User: The target is the ribonuclease VapC from Planctomycetota: MNPCFGDTSYFLAMLIPSDVNHAAAMRWARVNRRPIISTEYVVVEVGNFLSPPRTRRLLVRFMDTLRSSHRFSLIPASSDLLERGIRLYEDRSDKSWSLTDCISFVVMRERDISEALTGDRHFEQAGFRALLKQAP

The starting binder is a nanobody: QVQLVESGGGLVQAGGSLRLSCVVSGSDFFFSLNGWYRQAPGKQRELVAAIYLEVSIKYVDSVKGRFTISKDNAKKTVYLQMNSLKPEDTADYFCNLIELLVGPEEVWGQGTQVTVSS

Where do they meet?

Reply: The site spans the target's helical residues F11, M14, L15, H22, M26, A29, R30, V31, L58, R61, F62, T65 and L66, strand residue F72, and loop residues P17, N32, R33, S69 and R71. Numbering runs sequentially along each chain, without an antibody scheme. The structures and binding effects, however plausible, are computed rather than measured. Each design is compared with the baseline, the best one so far.

User: Does Y52F, in the binder's CDR2, loosen its hold on the target?

Reply: Yes, the predicted hold is reduced. Y52 hydrogen-bonds to the target's M14 backbone and lies against M14, H22 and M26. Phenylalanine lacks the hydroxyl and loses both that bond and the M26 contact, which probably explains the drop. Y52 stays.

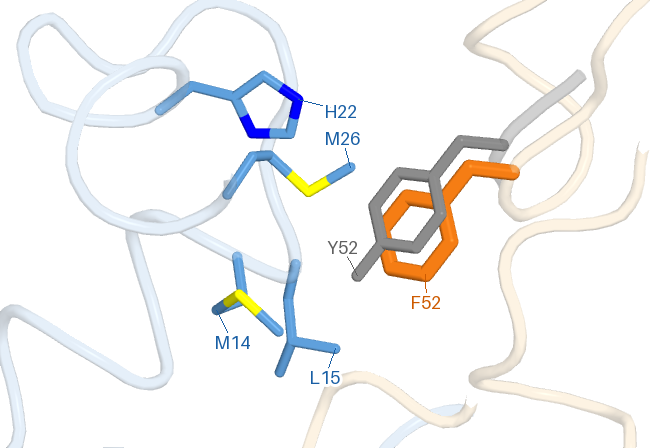
Y52F beside the target's M14, H22 and M26, with the old side chain gray, the new one orange and target residues blue. In every panel, a dashed line is a polar contact in that particular model; only those that persist from model to model count as bonds in the text.

User: Summarise the binding consequence of S56D/L101W, in CDR2 and CDR3.

Reply: Enhanced binding is predicted, and this becomes the baseline. S56 has no steady contact, whereas D56 meets the target's P17 and hydrogen-bonds to H22. W101 gives up a backbone bond to the target's Y10 but keeps M14, F62 and T65 and adds F11, L15 and F72. A large aromatic plausibly suits this hydrophobic patch, though either change could be responsible.

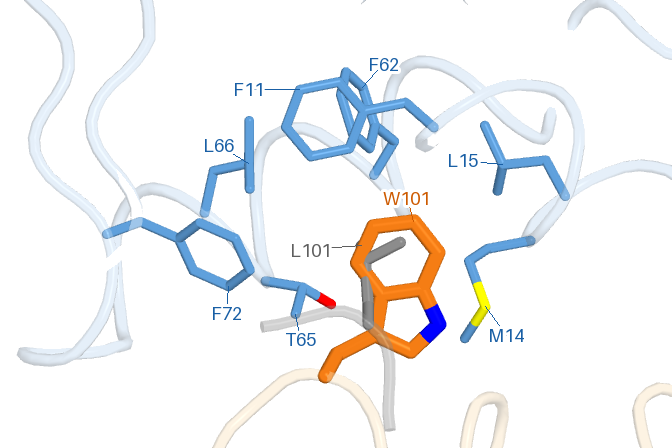
L101W among the target's F11, M14, L15, F62, T65 and F72.

User: Would F30L, in CDR1, outcompete the baseline?

Reply: No, it is predicted to lose, so F30 stays. The ring rests against the target's L58 and R61, while leucine reaches only R61. A new salt bridge from the binder's D28 to R61 apparently cannot compensate.

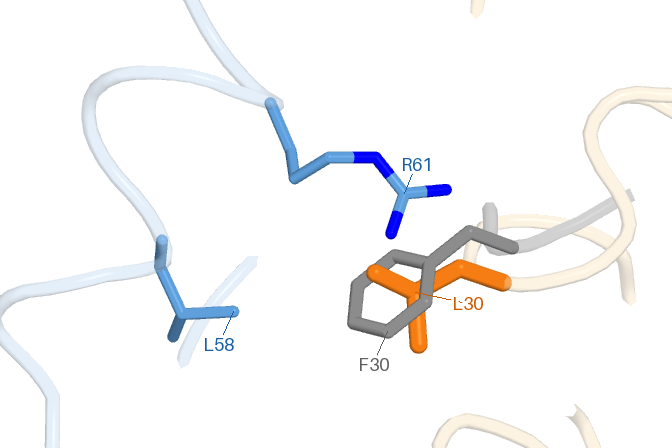
F30L beside the target's L58 and R61.

User: Does I98A, in CDR3, weaken the hold?

Reply: Yes, the modelled hold is weaker, and the change is dropped. Both side chains only graze the target's R30, and the binder's E106 even gains a salt bridge to it, so the contacts don't explain this result.

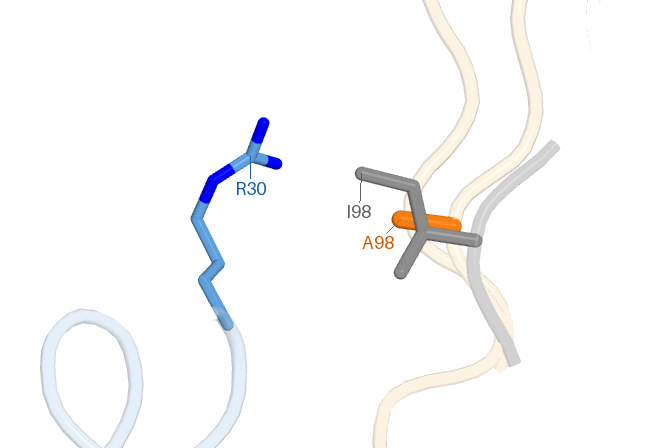
I98A near the target's R30.

User: What does D56E/I98Y do to binding?

Reply: It reduces predicted binding, so neither change is kept. E56 preserves aspartate's contact with the target's P17 and its hydrogen bond to H22, while Y98 sits more fully against R30. These contacts reveal no cause, and the two effects cannot be separated.

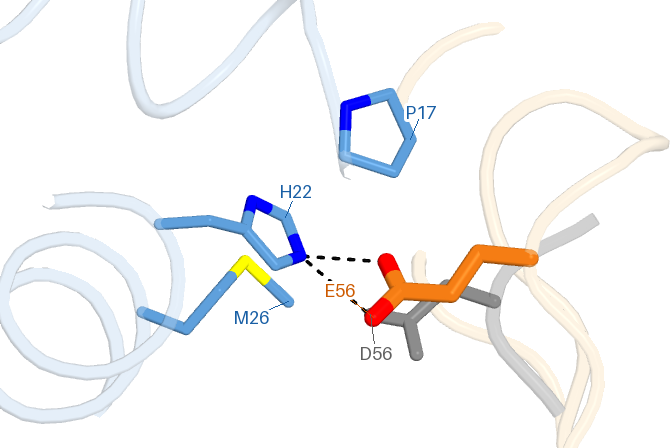
D56E beside the target's P17, H22 and M26.

User: Would P104Y, in CDR3, beat the baseline?

Reply: No, it is expected to lose, and P104 remains. Proline nestles along the target's R30, V31, N32 and R33, with a backbone hydrogen bond to R33. Tyrosine keeps only R30. Proline's compact, rigid ring may hold the loop in a shape that fits here.

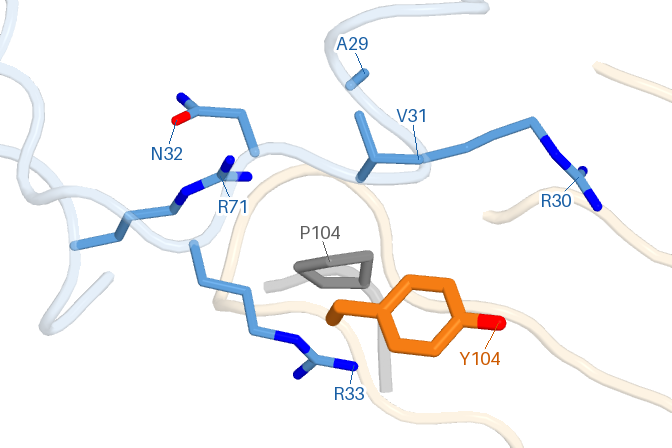
P104Y beside the target's A29 to R33.

User: Does F30Y reduce the binder's grip?

Reply: No, the predicted grip is about the same, and the baseline stands. Tyrosine keeps the target's L58 and R61, suggesting that the ring matters and the hydroxyl is tolerated. A salt bridge also appears between the binder's E105 and the target's R33, without evident benefit.

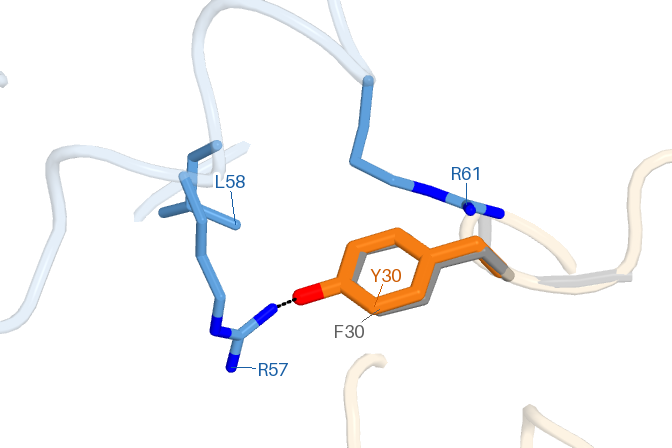
F30Y beside the target's R57, L58 and R61.

User: Summarise the effect of V55T, in CDR2.

Reply: Binding is predicted to improve, making this the baseline. Valine leans on the target's P17, whereas threonine only brushes it, and the binder's P104 loses the target's N32. The contacts don't explain the gain, though swapping a methyl for a hydroxyl might suit a partly exposed position.

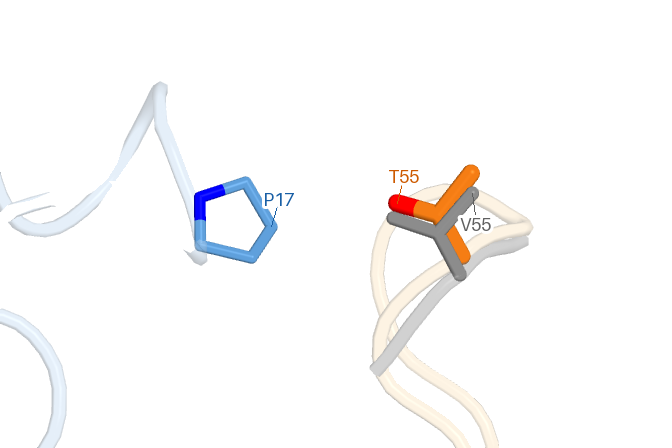
V55T near the target's P17.

User: Would D28N, in CDR1, outcompete this baseline?

Reply: Plausibly not; they look evenly matched in the predictions, so D28 stays. Aspartate makes only glancing contact with the target's T65. Neutral asparagine hydrogen-bonds to it, but such a bond may simply replace one to water.

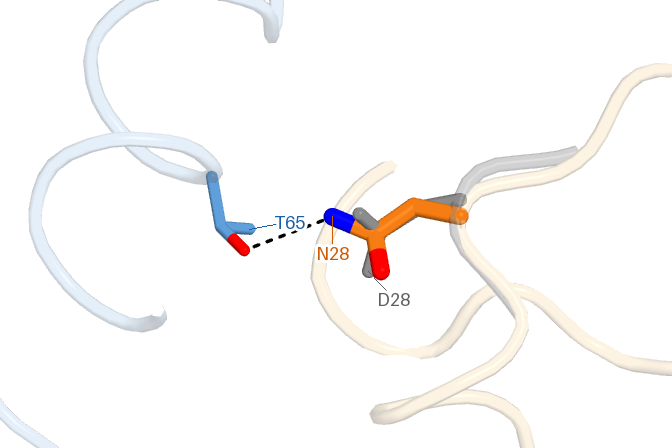
D28N near the target's T65.

User: Does I98Y/W101V loosen the hold?

Reply: Yes, the predicted hold is far weaker, and both are discarded. Y98 loses isoleucine's faint touch on the target's R30. V101 keeps F11 and M14 and forms a backbone bond to Y10, but gives up L15, F62, T65 and F72. The binder's D28 also nears the target's like-charged D64. Uncovering the hydrophobic patch is a likely cost, although neither change is tested alone.

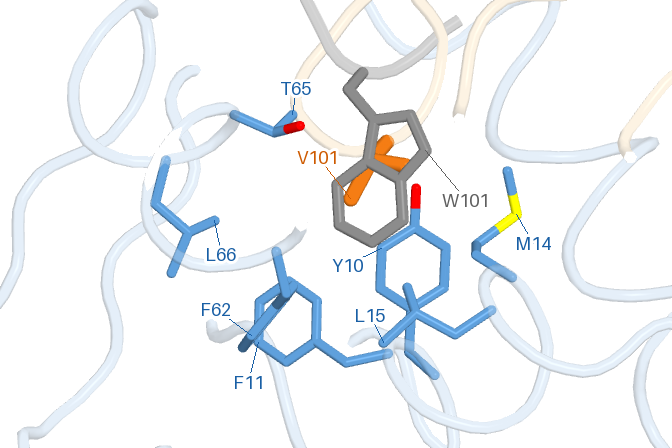
W101V among the target's Y10, F11, M14, L15, F62 and T65.

User: What is the consequence of L100D, in CDR3?

Reply: Greatly reduced binding is predicted, so L100 stays. Leucine lies among the target's M14, M26, A29 and R30. With aspartate, the binder cannot be placed reliably, so its contacts are unknown. Burying a charge against these largely nonpolar surfaces is probably costly, even with an arginine nearby.

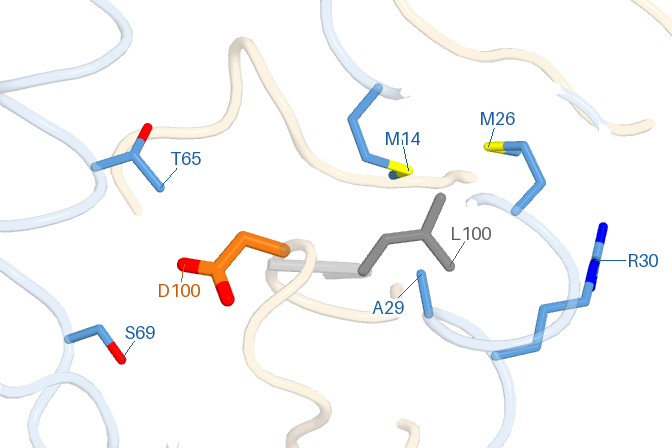
L100D with the target's M14, M26, A29 and R30.

User: Would F30N win against the baseline?

Reply: No, the prediction has it losing, and F30 is retained. Asparagine still touches the target's R61 and gains a backbone-mediated hydrogen bond with it, and the binder's E54 adds a salt bridge there. But L58 is lost, as with leucine, suggesting that these polar contacts cannot replace the ring.

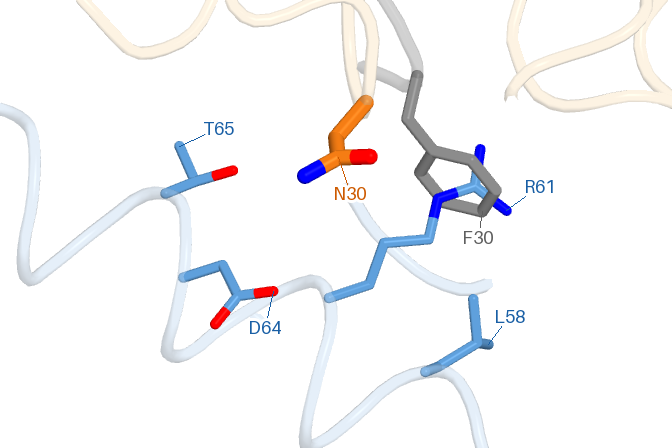
F30N near the target's L58, R61, D64 and T65.

User: Does L33Y/L100I, in CDR1 and CDR3, reduce the hold?

Reply: Yes, the computed hold falls sharply, and neither carries forward. L33 only skims the target's R30, while Y33 contacts M26 and R30 and hydrogen-bonds to R30. I100 keeps M14, M26 and A29 but loses R30. Tyrosine may crowd this area, or isoleucine's branching may fit poorly; the pair cannot tell us which.

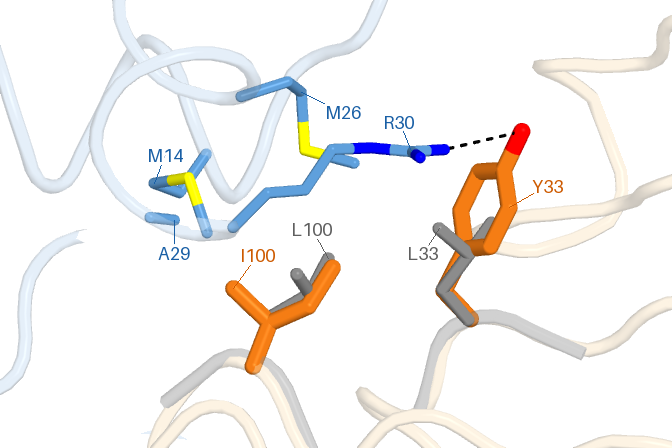
L33Y/L100I beside the target's M14, M26, A29 and R30.

User: Summarise what L53V, in CDR2, does to binding.

Reply: Predicted binding is reduced, so L53 stays. Leucine spans the target's L15 and P17, while the shorter valine touches only P17. The position seems to need leucine's hydrophobic reach.

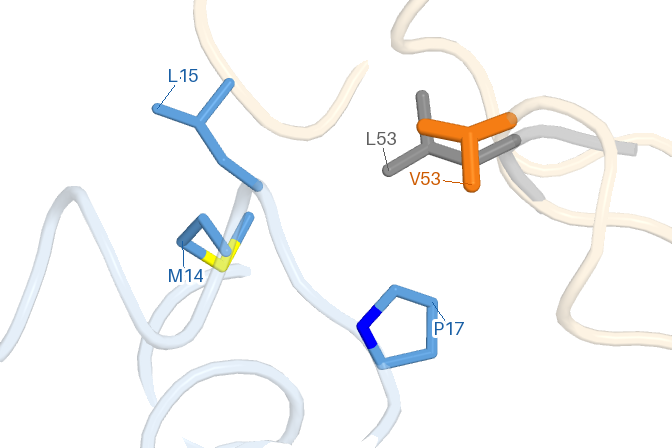
L53V beside the target's M14, L15 and P17.

User: Would I98Q outcompete the baseline?

Reply: Yes, it is predicted to, and it becomes the baseline. Isoleucine hardly meets the target's R30, whereas glutamine hydrogen-bonds to its backbone, a plausible source of the gain. Nearby, the binder's L33 settles against R30, and P104 trades R30 for N32.

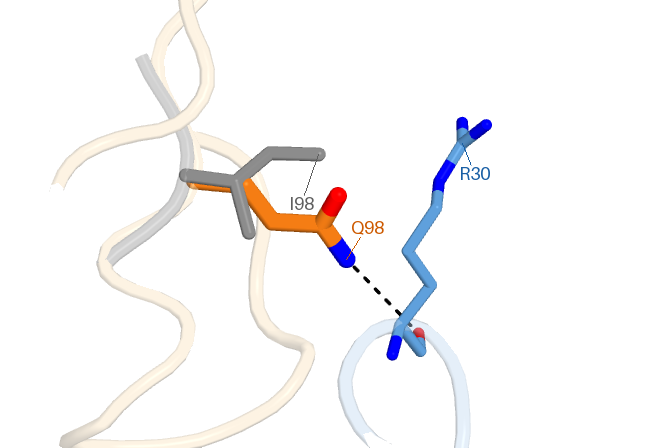
I98Q beside the target's R30.

User: On this baseline, does F30L weaken the hold?

Reply: Yes, the predicted hold is reduced again, so F30 stays. Leucine keeps the target's R61 and loses L58, although the binder's Q98 gains contact with the target's R30. The repeat supports a need for the ring.

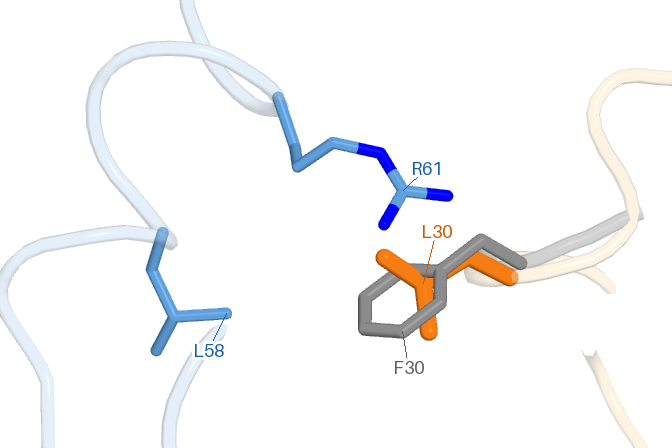
F30L with the target's L58 and R61.

User: What does Y52I/P104R do to binding?

Reply: Far weaker binding is predicted, and both are dropped. No dependable model of the complex emerges. Isoleucine cannot make Y52's hydrogen bond to the target's M14. Arginine replaces the proline lying along V31, N32 and R33, and might be repelled by the target's R30 and R33. Either or both could be responsible.

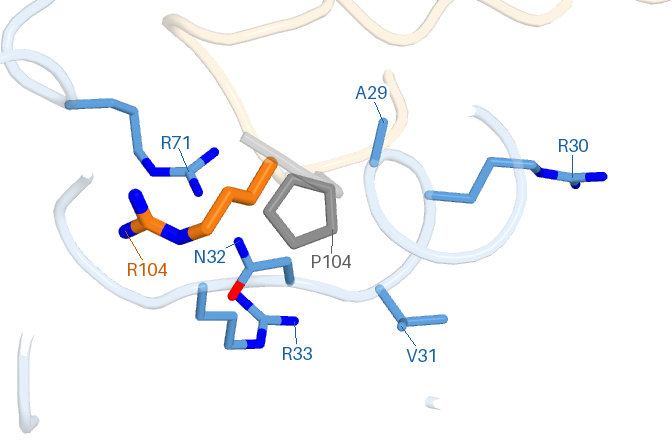
P104R, laid onto the earlier design's pose, near the target's A29 to R33 and R71.

User: Would D28N outcompete the current baseline?

Reply: Plausibly not; the predictions are again about level, so D28 stays. Aspartate now just grazes the target's R61, and asparagine hydrogen-bonds to T65 as before, with no clear benefit.

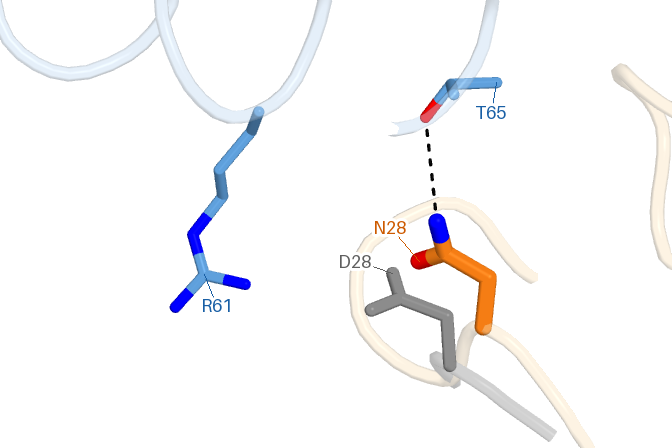
D28N near the target's R61 and T65.

User: Which design is best overall?

Reply: The one carrying V55T/S56D/I98Q/L101W, which is predicted to bind far better than the start and has a confidently modelled interface: QVQLVESGGGLVQAGGSLRLSCVVSGSDFFFSLNGWYRQAPGKQRELVAAIYLETDIKYVDSVKGRFTISKDNAKKTVYLQMNSLKPEDTADYFCNLQELWVGPEEVWGQGTQVTVSS

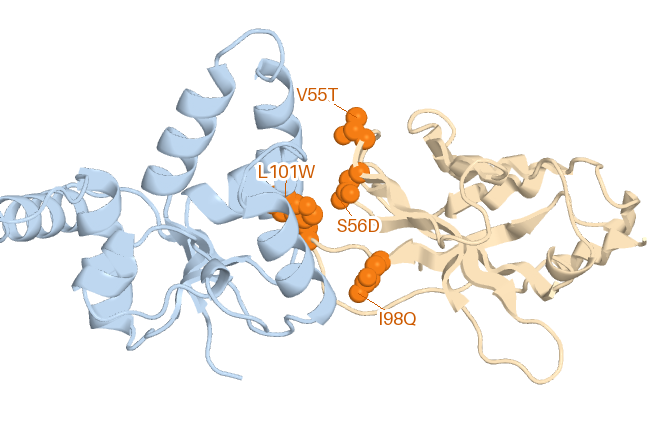
The final complex, with the target pale blue, the binder pale orange and side chains differing from the start as orange spheres.

User: What does this target want from a binder?

Reply: The predictions favor a hydrophobic centre in CDR3. The binder's W101 covers the target's F11, M14, L15, F62, T65, L66 and F72, though it arrives together with D56 and is never tested alone. L100 sits against M14, M26, A29 and R30, and P104 follows V31 to R33.

Around that centre, they favor an aromatic ring at binder position 30 for the target's L58 and R61, and leucine at 53 for L15 and P17. The binder's F31, never varied, also meets L15, R61 and T65. Favored polar side chains include Y52 and Q98, which hydrogen-bond to the target's backbone at M14 and R30, and D56, which bonds to H22. Threonine is preferred to valine at 55 for unclear reasons, and 28 accepts aspartate or asparagine.

The predictions argue against a negative charge at binder position 100, smaller side chains at 30, 53 or 98, removing Y52's hydroxyl, or replacing P104. An extra hydrogen bond or salt bridge does not appear to make up for lost hydrophobic contact.